# Substitutions in a nanobody directed at a Methanolacinia peptidyl-prolyl cis-trans isomerase

Target, the isomerase or possibly one domain of it: MTIVEKGDTVKVRFSSRTSEGIPFESPEEGETETVTIGEGKINPEFEDALTGMSPGEKKTVELPCEKAYGKCRKTLVLRLKRKKLDLAEEPEPGKYLKISLDGKQAGFVKVLKVAGSYIVVDANHPMAGEDMVYELEIVDIISKGDSD

Starting nanobody, numbered sequentially like the target: QVQLQESGGGLVQAGGSLRLSCAASGGSISNYDLAWFRQAPGKAREFAAGINWNGSLTDYEDSVKGRFTISRDNAKNTMYLQMNSLKPEDTAVYYCAARWARSLLTLRKESKYDYWGKGTQVTVSS

All structures and binding outcomes here were computed, and none was tested by experiment.

## 1. S103G and Y115H

The first mutant combined S103G and Y115H in the nanobody's CDR3 loop, and no change in affinity was predicted. The starting design had no reliable binding pose, and neither new residue touched the target consistently. The start remained the running best.

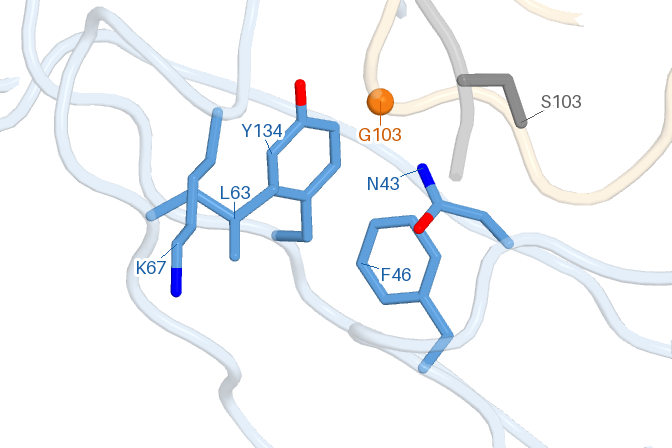
S103G near target F46 and Y134, with the old binder overlaid on the new pose, the old side chain gray, the new orange and target residues blue. Throughout, dashed lines are the polar contacts of just the one model drawn; the discussion ignores those that don't recur across predictions.

## 2. R102K and R108F

With R102K and R108F, both in CDR3, the predicted interface became weaker. The first substitution kept a positive charge and the second removed one, but their effects could not be separated, and the pose stayed uncertain. Both were discarded.

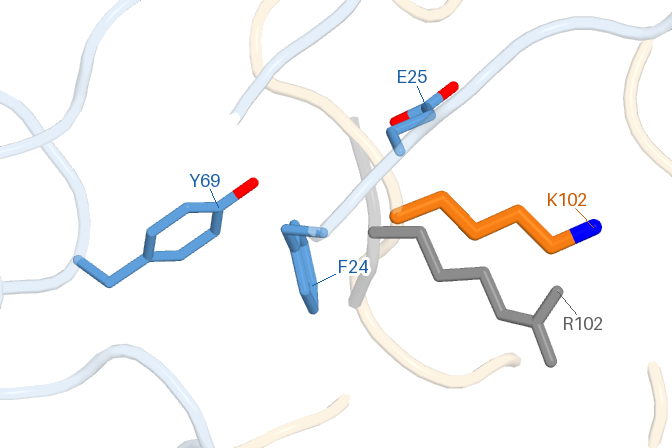
R102K with target F24, E25 and Y69.

## 3. L104F

Under L104F in CDR3, the modelled interaction was essentially unaffected. The new ring lay against target V12, F14, E33, F46 and L136, a mostly hydrophobic patch. Such a surface should suit phenylalanine, yet the contacts brought no advantage, and leucine stayed.

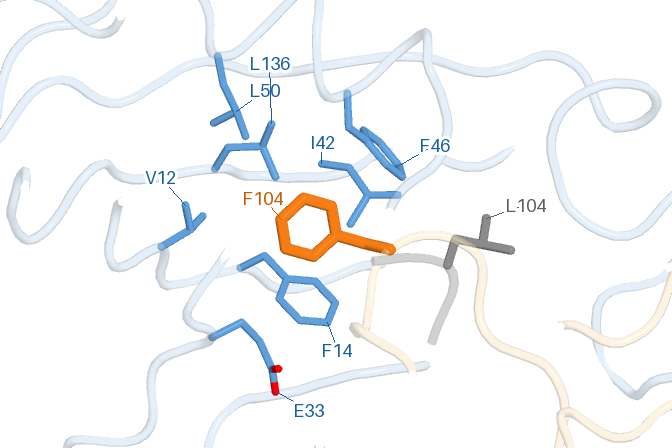
L104F with target V12, F14, F46 and L136.

## 4. K112R

The K112R mutant roughly matched the running best in predicted binding. This CDR3 substitution preserved the positive charge and left the pose unresolved. It was not kept.

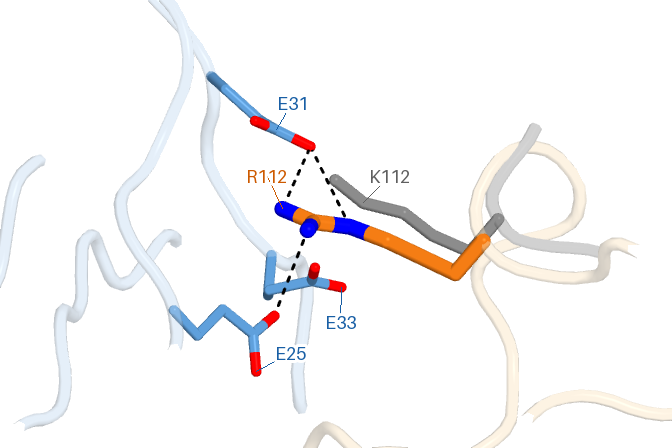
K112R with target E25, E31 and E33.

## 5. T58D and R108L

For T58D in CDR2 together with R108L in CDR3, the prediction was a loss of affinity. Both made the nanobody's net charge more negative, but no dependable pose showed whether that mattered. The pair was dropped.

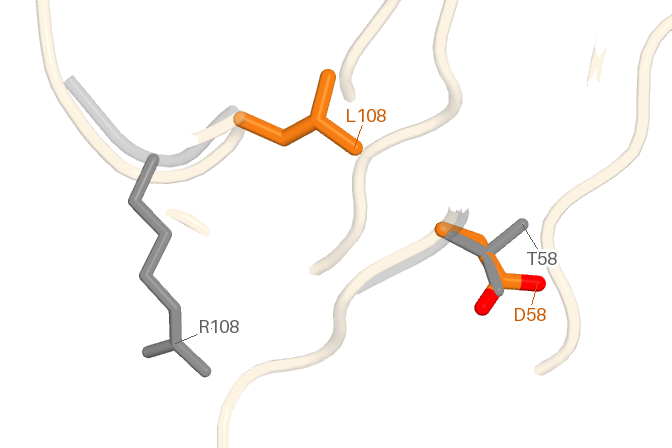
T58D and R108L, with the old binder overlaid on the new pose and no target residue close enough to draw.

## 6. L104E

L104E left the computed interface neither stronger nor weaker. Exchanging a hydrophobic side chain for an acid is drastic, but with neither design securely placed, there may have been little packing to lose. Leucine was retained.

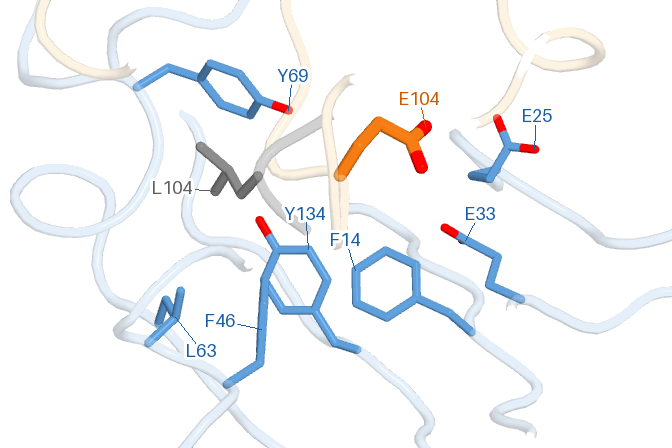
L104E with target F14, F46 and Y69.

## 7. N31D and S103T

Under N31D in CDR1 and S103T in CDR3, the predicted interaction was largely unaffected. One substitution added a negative charge and the other a methyl group. The pose remained unsettled, and neither was adopted.

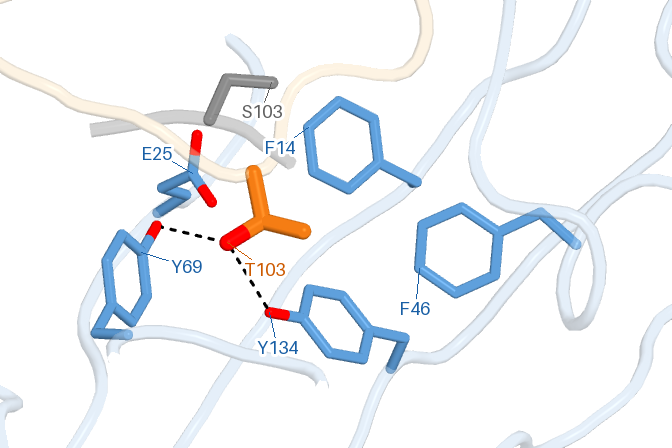
S103T with target F46, Y69 and Y134.

## 8. N31D

N31D alone paralleled the running best in modelled binding. Replacing the amide with a carboxylate again yielded no trustworthy pose, so the result said little about the position's preferences. Asparagine stayed.

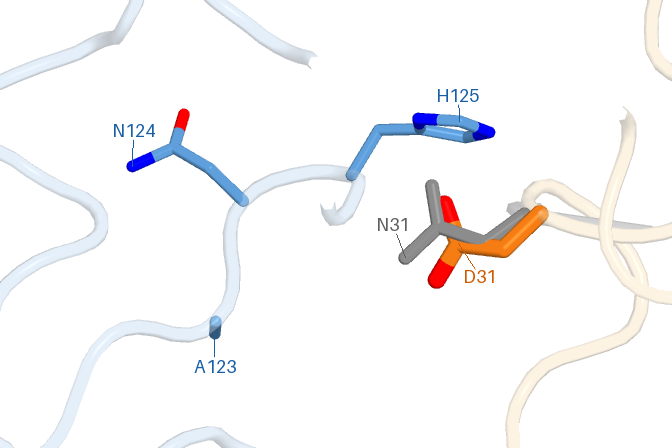
N31D with target A123, N124 and H125.

## 9. L104W

For L104W, no appreciable change in affinity was predicted. The large indole ring failed to settle the pose, suggesting that bulk at this position was not enough to anchor CDR3. It was set aside.

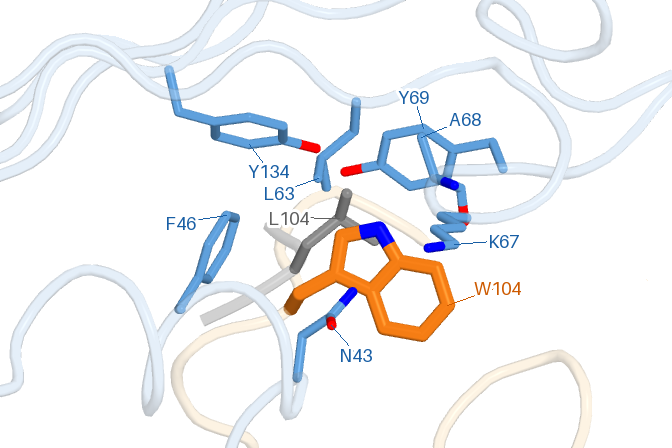
L104W with target F46, Y69 and Y134.

## 10. R108L

With R108L alone, the computed interface became weaker, and the substitution was rejected. No reliable contacts explained the loss. However, every mutant lacking the nanobody's R108 had fared worse, so its charge or its influence on CDR3 shape may have been useful.

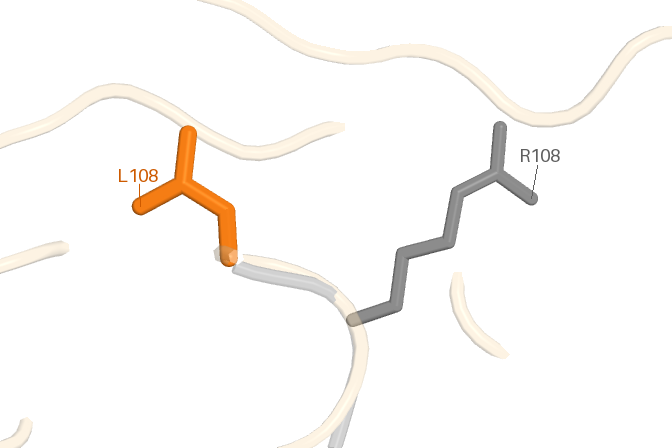
R108L, with the old binder overlaid on the new pose and no target residue close enough to draw.

## 11. G26M

Under G26M in CDR1, the predicted interaction was about the same. The methionine only grazed target K98, probably burying too little surface to matter. The starting design was still the running best.

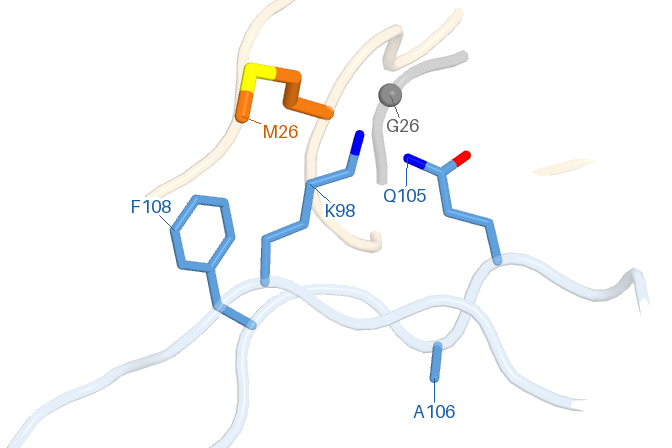
G26M with target K98, Q105 and F108.

## 12. W100L and L104M

The mutant carrying W100L and L104M in CDR3 outperformed the running best in predicted binding. Where the start had lacked a dependable pose, L100 now rested on target H125 and P126, and M104 packed against target F46, A68, Y69 and Y134.

The smaller leucine may have let the loop approach more closely, while flexible methionine could adapt to the aromatic rings. Neither substitution was tried alone, so the credit belonged to the pair. This mutant became the running best.

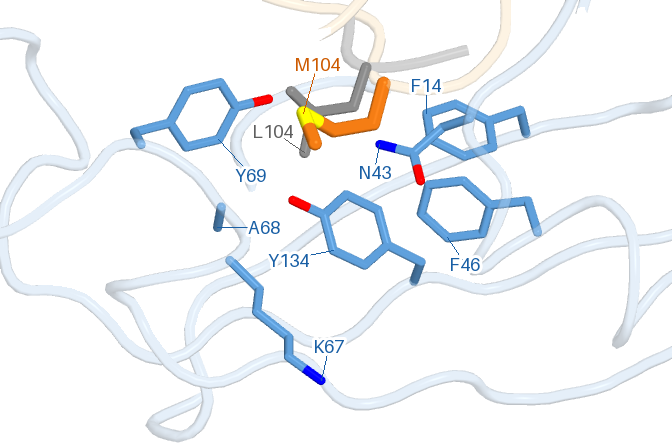
L104M with target F46, A68, Y69 and Y134.

## 13. S103L

For S103L, the prediction was a large gain of affinity. The serine had hydrogen-bonded to target E33 and, through its backbone, to target E25. Leucine instead packed against target F46, A68 and Y69 and made a backbone hydrogen bond to Y69. Its branched hydrocarbon probably filled this aromatic pocket, which the smaller glycine and threonine, tried in the starting design, were less able to do.

Other contacts shifted too. The nanobody's Q1 met target F108, and its D59 formed a salt bridge with target K41, although its K65 brought a like charge near that lysine. Nanobody A101 and R102 lost contacts with target Y69, and R102 also left target F24. The gain therefore seemed to involve a repositioning of the binder, and this mutant became the running best.

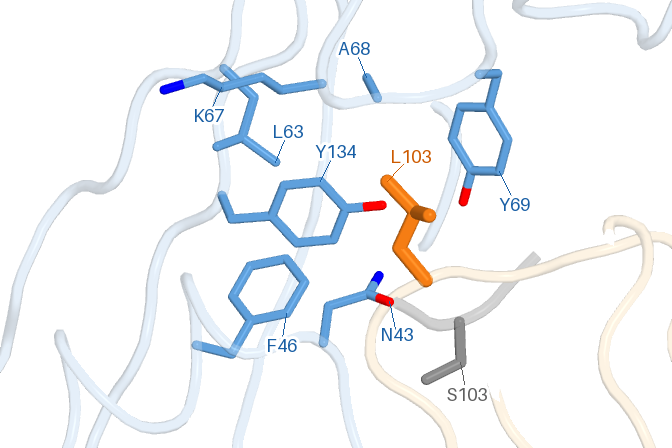
S103L with target F46, A68, Y69 and Y134.

## 14. W53F

With W53F in CDR2, the modelled interface became stronger. Tryptophan had only brushed target A68, whereas phenylalanine packed against target Y69, and the nanobody's A101 regained its contact with that tyrosine. The smaller ring apparently fitted better beside this target loop. W53F was carried into the running best.

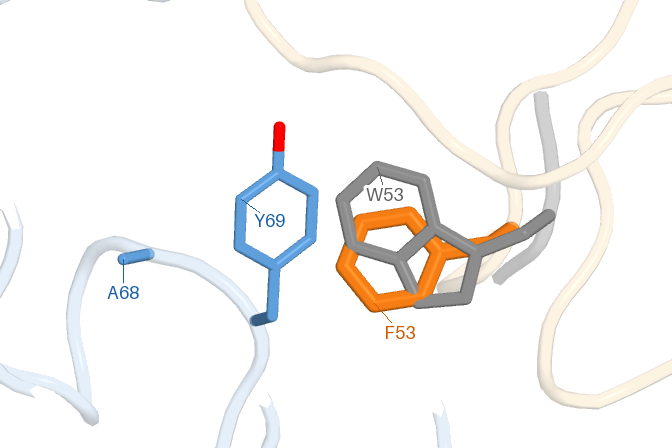
W53F with target A68 and Y69.

## 15. L57Y and L103N

Under L57Y in CDR2 and L103N in CDR3, the predicted interaction was disfavoured. Tyrosine kept the leucine's contacts with target K41 and I42 and added N43. Asparagine still touched target F46 and Y69 and kept the backbone bond to Y69, but traded packing on A68 and Y134 for hydrogen bonds to the A68 backbone and to Y134. Elsewhere, nanobody R102 regained target F24, while nanobody L105 lost target F14.

The new hydrogen bonds may not have repaid the cost of burying a polar amide, although L57Y could also have been responsible. Neither substitution was kept.

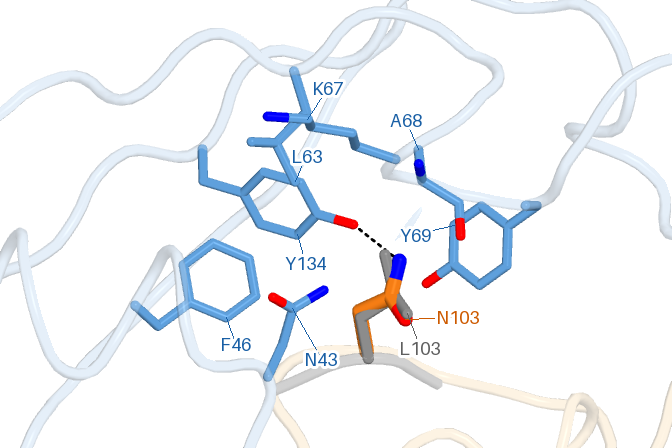
L103N with target F46, A68, Y69 and Y134.

## The best design

The best design overall was mutant 14, carrying W53F, W100L, S103L and L104M. Its predicted binding far exceeded that of the start, and its interface was modelled with confidence.

Final sequence: QVQLQESGGGLVQAGGSLRLSCAASGGSISNYDLAWFRQAPGKAREFAAGINFNGSLTDYEDSVKGRFTISRDNAKNTMYLQMNSLKPEDTAVYYCAARLARLMLTLRKESKYDYWGKGTQVTVSS

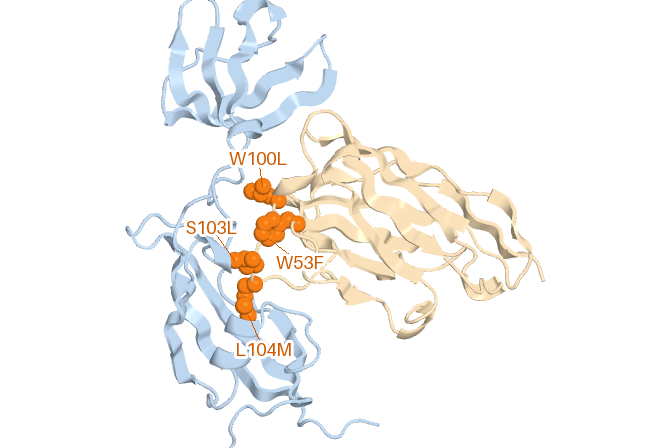
The final complex, with the target pale blue, the binder pale orange and side chains that differ from the start as orange spheres.

## What the predictions favoured

The predictions favoured a hydrophobic CDR3 tip on the target's aromatic surface. Binder L103 filled the site formed by target F46, A68, Y69 and Y134. Beside it, binder M104 ended up against target V12, F14, F46 and Y134, and binder L105 against target F14 and E33. Moderate size appeared to suit the flanks, with binder F53 on target Y69, binder L100 on target H125 and P126, and binder L57 on target K41 and I42.

Polar contacts surrounded this core. Binder R102, K109 and K112 formed salt bridges with target E25, E33 and E31, respectively, suggesting a preference for positive side chains along that edge. Binder N31 hydrogen-bonded to the backbone of target A123 and H125.

The predictions argued against replacing binder R108, for reasons the contacts left unexplained, and against combining a polar residue at binder position 103 with tyrosine at 57. Large aromatic side chains offered no advantage at binder position 104, and phenylalanine was preferred to tryptophan at 53.